User: A histidine sits where a loop runs into a helix on my target, a TIGR00725 family protein. How does this 63-residue minibinder meet that site?

Target: MGFSEVPLMRKQIAVIGGGVCSPEVAAQAEAIGLALAKRGVVVVCGGLGGVMEAVSRGAKHAGGMVVGILPEATFAGGNPWLDVVIPTGLGHARNVLVVASGCSVIALPGEHGTAAEIHLARVLGRPVVALGAWRDIPGVYYVEDAPSAVEVSCRLCGWED

Starting binder: QKNDYKSLEDLAKEFLEAMYAEDPDEKADDRQFEFVLELAKQIGPEKMKEVIKDLKEMAKKSQ

The predicted pose of the binder on its target:
Amino acid sequence: MGFSEVPLMRKQIAVIGGGVCSPEVAAQAEAIGLALAKRGVVVVCGGLGGVMEAVSRGAKHAGGMVVGILPEATFAGGNPWLDVVIPTGLGHARNVLVVASGCSVIALPGEHGTAAEIHLARVLGRPVVALGAWRDIPGVYYVEDAPSAVEVSCRLCGWED
Amino acid sequence: QKNDYKSLEDLAKEFLEAMYAEDPDEKADDRQFEFVLELAKQIGPEKMKEVIKDLKEMAKKSQ
Repeated sequence: MGFSEVPLMRKQIAVIGGGVCSPEVAAQAEAIGLALAKRGVVVVCGGLGGVMEAVSRGAKHAGGMVVGILPEATFAGGNPWLDVVIPTGLGHARNVLVVASGCSVIALPGEHGTAAEIHLARVLGRPVVALGAWRDIPGVYYVEDAPSAVEVSCRLCGWED
Repeated sequence: QKNDYKSLEDLAKEFLEAMYAEDPDEKADDRQFEFVLELAKQIGPEKMKEVIKDLKEMAKKSQ
């Protein structure tokens, strides 16, 4: 049976970025969510606003599955597009779960929390694909548009069909 | 050979301090500490130190 590599590589990608973002960044996040969903990829995010909400919205527009991993121990604060809401109560430490849940990570513009997630992803062996920021972080795969972000993140996971 | 060391517990505390650097009125609770301590055990002290260093440098730049 050829499942030993495939079952360990869940078809999930973490998408990270600011809890507040510009309309341009939101449009990029929404396009990423849509494209991931069309490829059958589950979107994992921090479940809140900004990039997290935009990518969730995009995935739902394509009928995809969205998992939100929230910092509080309640459902409060989760954006309306989440299918699965995980209220962790881990505060900022929940960022570890977000990036660990992705085979790869797509990073959009954000602040301290997003930068922390990028560094955590790299330490956990999750490749990071960045769009719109983060060019100066060593080892990040920087791309120029949303289609490339999806293409590269899926290719790094071996999902090129 | 190490010239100094930090326990995994000290690293877990330092990691959480760095994660909360921009939220000074908030503190991690015991559950968050135990979770981060388990992370530190799994990835090891050197990777924990690397992440902590990066988080601290990032916080200084955002000031």

Expert: That histidine is the target's His92, and the binder's first helix and following loop gather around it. Binder helix 2 covers target Leu90, Ala93, Val96 and Leu97, while helix 3 lies along Ala115, Ala116, His119, Leu120 and Val123. Every structure and binding effect here is computed rather than measured.

User: Judge the binder replacements V36N/A59Q: does binding drop?

Expert: Yes, predicted binding drops sharply, with no reliable pose. Binder Val36 only grazes target Ala93, as Ala59 does His112. Burying a polar amide may be costly, but either replacement could be responsible.

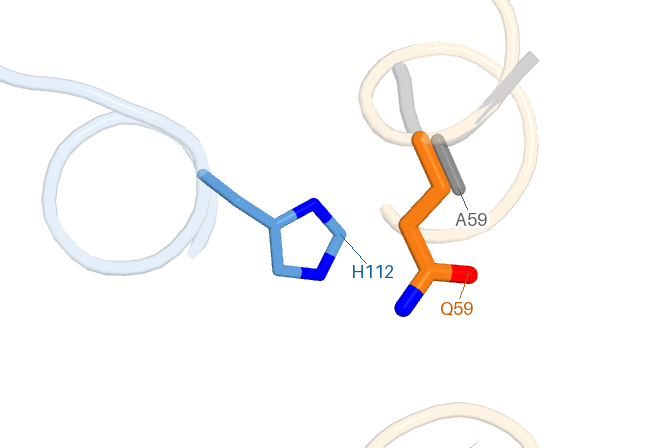
A59Q near target His112, laid onto the earlier pose, with the old side chain gray, the new orange and target residues blue. The close-ups each come from a single predicted structure, whose polar contacts are dashed; the description keeps to bonds found in a majority of the models.

User: Rank Q32T/L55I against the best design so far: which binds more strongly?

Expert: The starting design is predicted to, and the variant's placement is uncertain. Binder Gln32 rests on target Leu90, and Leu55 on Ala116. Both new residues branch close to the backbone, which may suit these helices and contacts less well.

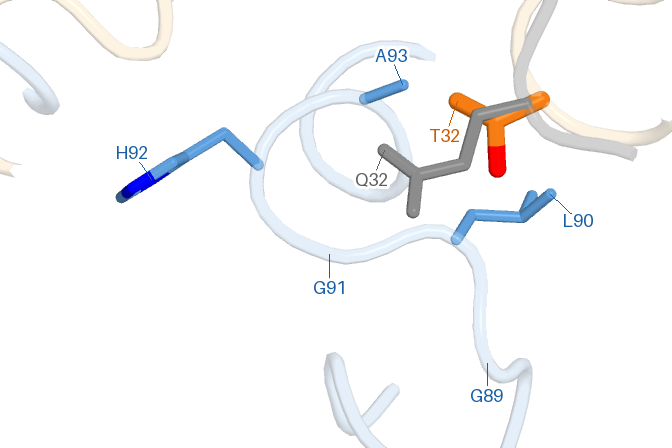
Q32T beside target residues Gly89 to Ala93.

User: Is E22D/A59V a stronger or weaker binder?

Expert: Neither, it is predicted to be about on par, and is not kept. Binder Asp22 retains glutamate's contact with target His112 and adds hydrogen bonds, while Val59 also settles against that ring. However, Asp22 nears the like-charged target Glu111, and binder Ala18 and Asp54 lose hydrogen bonds, so the changes may cancel.

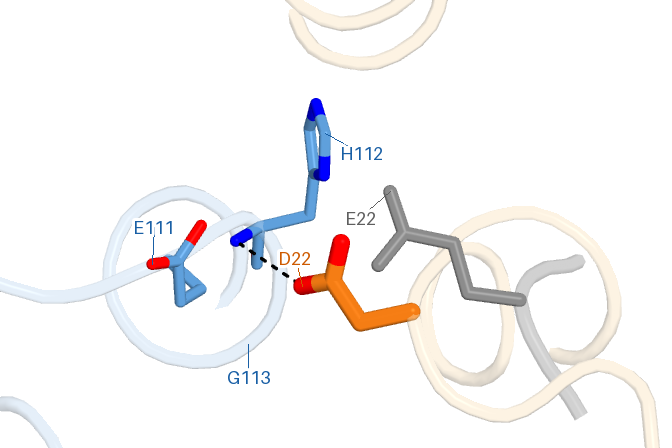
E22D with target Glu111, His112 and Gly113.

User: Does binding drop with V36W?

Expert: Yes, it is predicted to drop, and no dependable pose emerges. Binder Val36, in helix 2, just brushes target Ala93, but a light contact need not mean spare room. Tryptophan probably crowds the interface or the binder's own core.

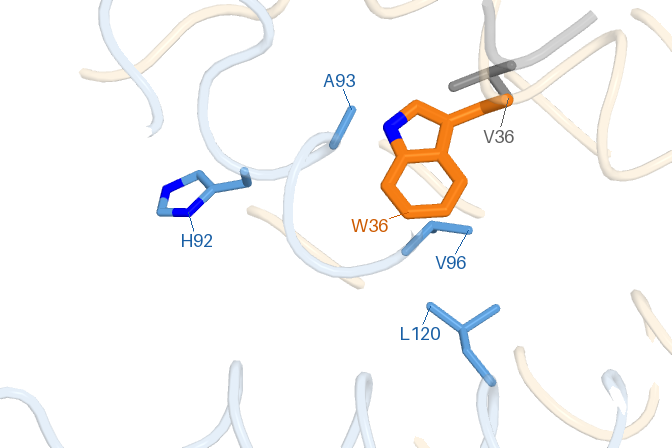
V36W with target His92, Ala93, Val96 and Leu120.

User: Which binds more strongly, M19T or the best design so far?

Expert: The prediction favors the existing design and leaves the variant's position unresolved. From helix 1, binder Met19 reaches target His92, Asn95 and Ala116. Threonine is probably too short and polar to fill that space.

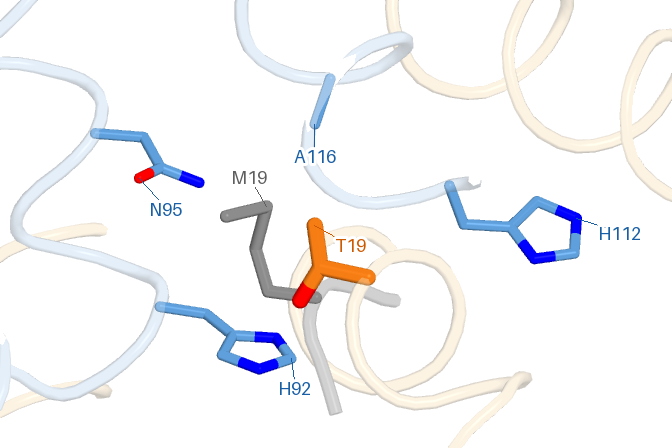
M19T among target His92, Asn95, His112 and Ala116.

User: Is M19S/D54H stronger or weaker?

Expert: Weaker, by prediction, with no trustworthy pose. Serine removes most of binder Met19's nonpolar bulk, and histidine displaces the Asp54 carboxylate that hydrogen bonds to target His119. The threonine result makes position 19 a suspect, though both could contribute.

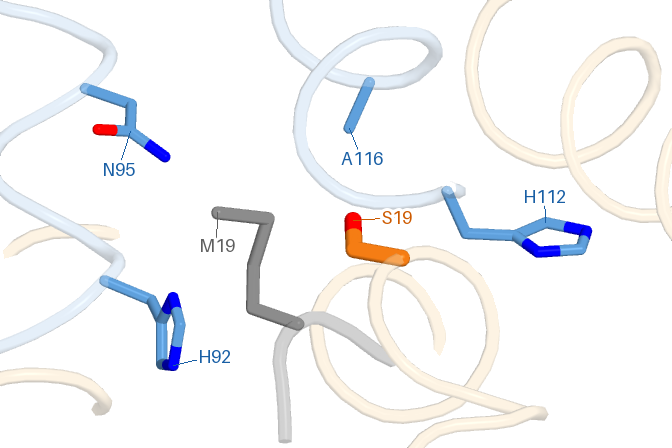
M19S among target His92, Asn95, His112 and Ala116.

User: Judge A18S/Y20L: does binding fall?

Expert: No, it holds steady in the prediction, and the starting design stays. Binder Leu20 leans on target His92 as tyrosine did, while Ser18 lacks alanine's backbone hydrogen bond to His112. Binder Glu22 gains a bond to the target's Gly113 backbone, perhaps offsetting losses that include Asp23's bond to His92.

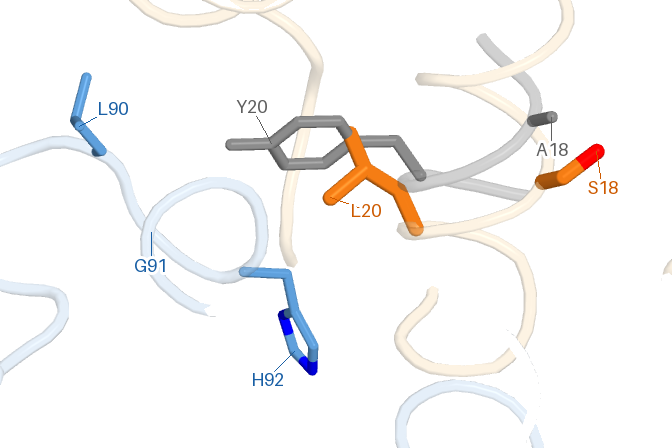
Y20L, from A18S/Y20L, near target Leu90, Gly91 and His92.

User: Rank L39F against the best design so far.

Expert: The variant appears stronger in the model and is carried forward. In helix 2, binder Leu39 touches only target Val96, whereas phenylalanine also reaches Leu120 and Leu124. Binder Phe15 gains contact with Val96 too. The larger ring seems to fill a hydrophobic patch that leucine leaves partly uncovered.

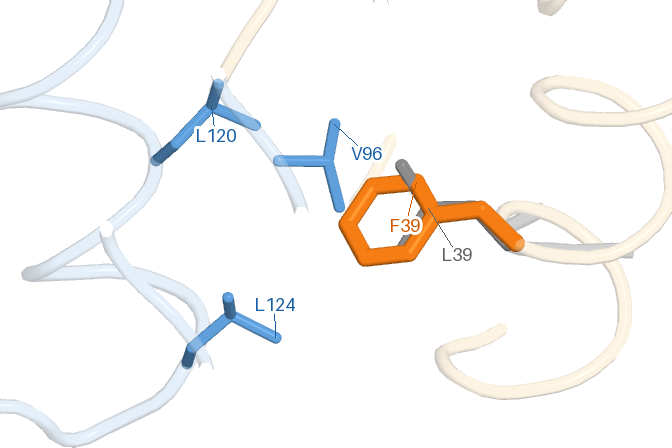
L39F with target Val96, Leu120 and Leu124.

User: Does adding K47S make a stronger or weaker binder?

Expert: A weaker one, the model predicts. Binder Lys47 lies against target Val123, which serine scarcely reaches, and Phe15 loses its contact with Val96. Lysine's long carbon chain probably serves as a nonpolar cover for the valine.

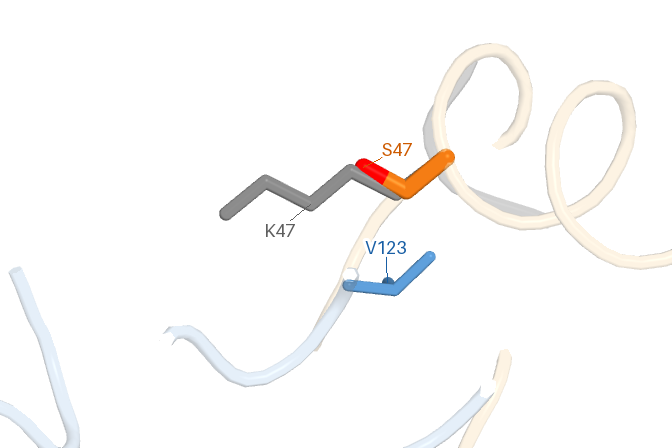
K47S beside target Val123.

User: With A18G/Y20R, does binding drop?

Expert: Yes, the predicted binding falls. In the best design so far, binder Tyr20 rests on target His92 and hydrogen bonds to its backbone, but arginine makes no lasting contact. Neither alanine nor glycine at 18 holds the target steadily, though glycine may loosen helix 1. New contacts from binder Glu22 and Glu26 evidently fail to compensate.

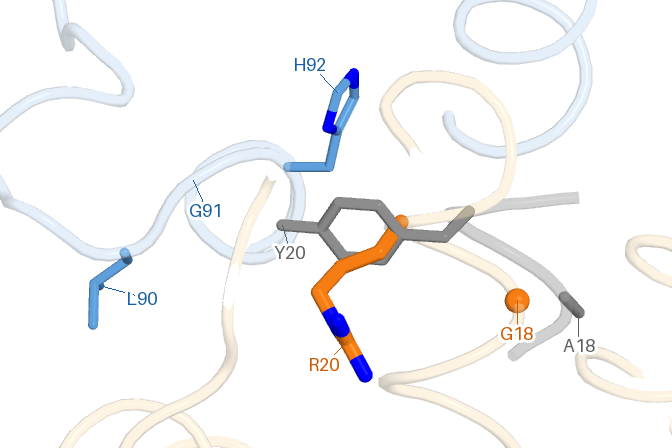
Y20R, from A18G/Y20R, near target Leu90, Gly91 and His92.

User: Which is stronger, Q32M/V51L or the best design so far?

Expert: The L39F design is expected to bind more strongly, and the variant has no convincing pose. Binder Gln32 loses its amide beside target Leu90, while Val51 grows against His119 and Leu120. Both replacements look reasonable for nonpolar neighbors, so the old contacts don't explain the result.

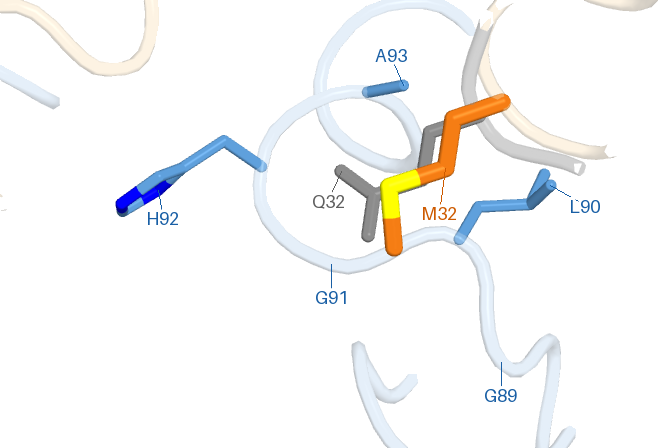
Q32M beside target residues Gly89 to Ala93.

User: Is R31A/Q32D stronger or weaker?

Expert: Much weaker in the prediction, with no settled placement. Binder Arg31 only skims target Gly89 and Leu90, while Gln32 sits against Leu90. Aspartate puts a short, charged group by that leucine, a plausible penalty, although losing arginine may also matter.

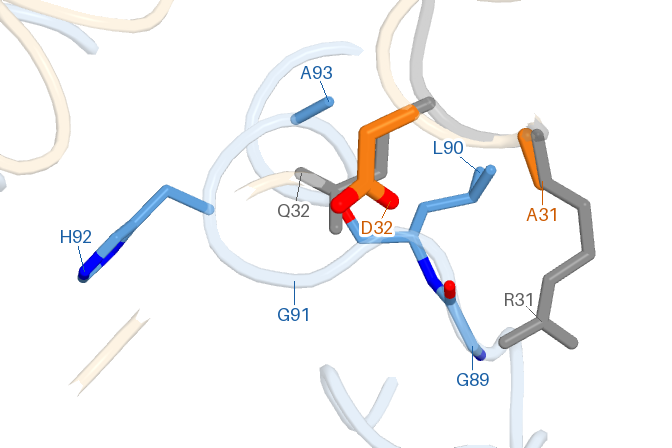
Q32D, from R31A/Q32D, beside target residues Gly89 to Ala93.

User: Judge F15Y/M19L: does binding drop?

Expert: No, it is predicted to climb, and both replacements join L39F. Binder Tyr15 keeps target Leu120 but loses Val96, and Leu19 keeps His92 but loses Asn95 and Ala116. Binder Leu55 gains His112, yet the contacts hardly explain the improvement. Unlike threonine or serine, leucine preserves nonpolar bulk at 19, which may be why it is accepted.

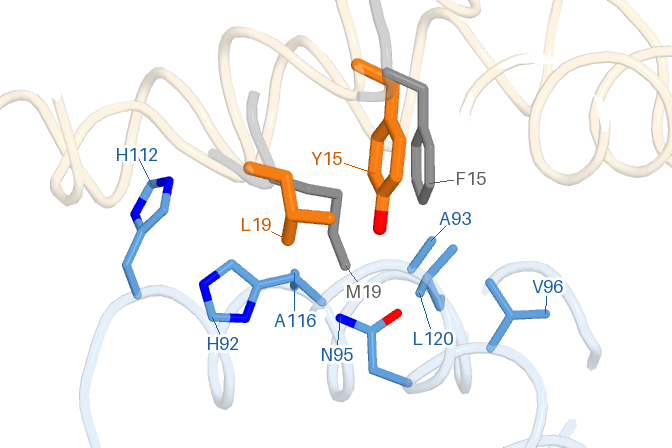
M19L, from F15Y/M19L, with target residues including His92, Asn95, Ala116 and Leu120.

User: Rank F39E/L55E against the best design so far.

Expert: The existing design is predicted to bind far more strongly, and the variant cannot be placed reliably. Binder Phe39 covers target Val96, Leu120 and Leu124, and Leu55 meets His112 and Ala116. Glutamates would bring charge into these largely nonpolar contacts, probably paying heavily to shed their water.

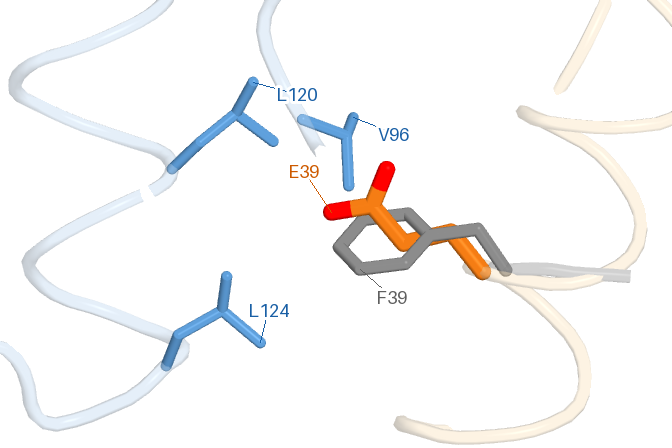
F39E, laid onto the earlier pose, with target Val96, Leu120 and Leu124.

User: Is D23Y/V51L a stronger or weaker binder?

Expert: Stronger, according to the model, so both are kept. In the binder's loop, Tyr23 lies against target His92 in place of aspartate's hydrogen bond, and Glu26 now bonds to that histidine. Binder Leu51 meets target His119, Leu120 and Val123 as valine did, while Tyr15 leaves Leu120. V51L also appears in the weaker pairing with Q32M, so its effect depends on context or its partners drive the outcomes.

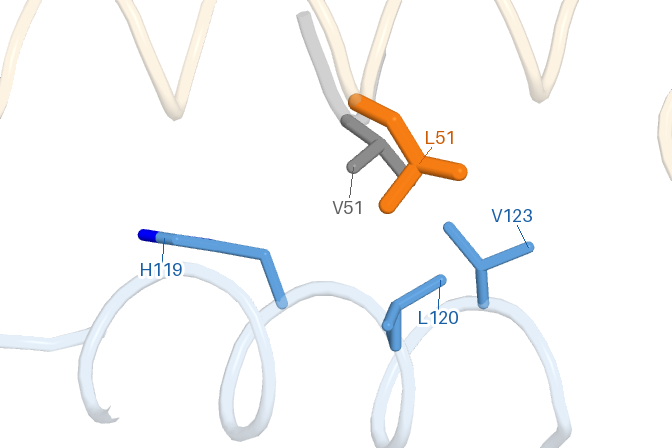
V51L with target His119, Leu120 and Val123.

User: Does binding drop with K47W/A59Y?

Expert: Yes, predicted binding drops steeply. Binder Trp47 still touches target Val123, and Tyr59 presses on His112, which alanine only grazes. Binder Glu22 gains a hydrogen bond to the His112 backbone but approaches the negative target Glu111. Repulsion or crowding may contribute, though the contacts don't account for so large a loss.

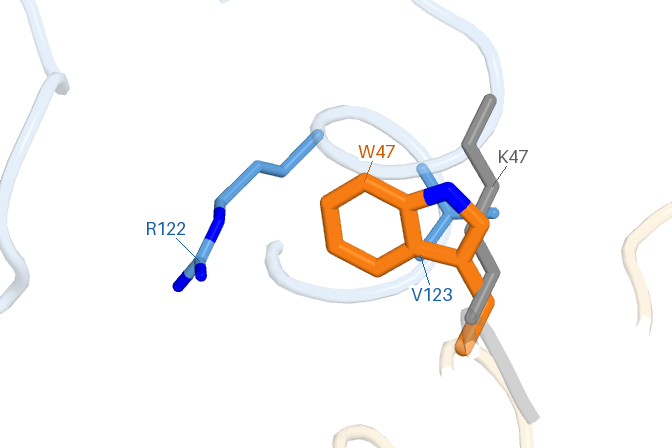
K47W near target Arg122 and Val123.

User: Which design is best overall, and what does this target want?

Expert: The best carries F15Y/M19L/D23Y/L39F/V51L. It has a confidently modelled interface and is predicted to bind far better than the start.

Final binder: QKNDYKSLEDLAKEYLEALYAEYPDEKADDRQFEFVLEFAKQIGPEKMKELIKDLKEMAKKSQ

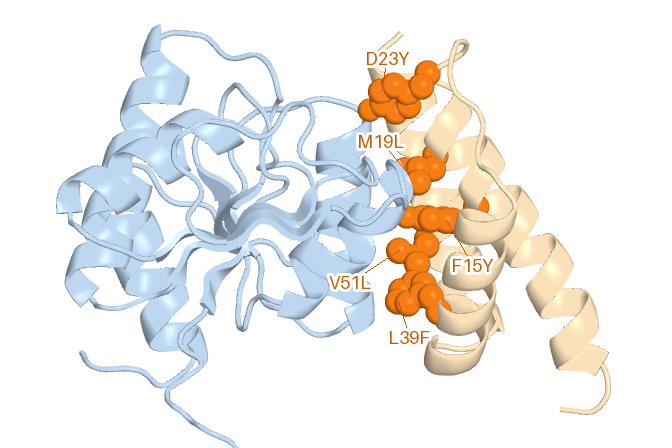
The final complex, with the target pale blue, the binder pale orange and the changed side chains as orange spheres.

The predictions favor hydrophobic cover for the target's helices. Phenylalanine at binder position 39, spanning target Val96, Leu120 and Leu124, is the only gain traced to a single replacement. Beside it, binder Phe35 covers target Leu90, Ala93, Val96 and Leu97, though it is never varied. Binder Leu51, Leu55 and Met58 continue the cover along helix 3, with Lys47's long chain against target Val123.

Around target His92, they favor a sizeable nonpolar residue at binder position 19, tyrosine or leucine at 20, and tyrosine at 23 in company with Leu51. Binder Glu26 and Asp54 supply hydrogen bonds to target His92 and His119, respectively.

They disfavor a small polar residue at binder position 19 or 47, and tryptophan at 36. Evidence from paired replacements, which is less certain, also argues against negative charge at 39 and 55, large residues at 59, and giving up Gln32 beside target Leu90.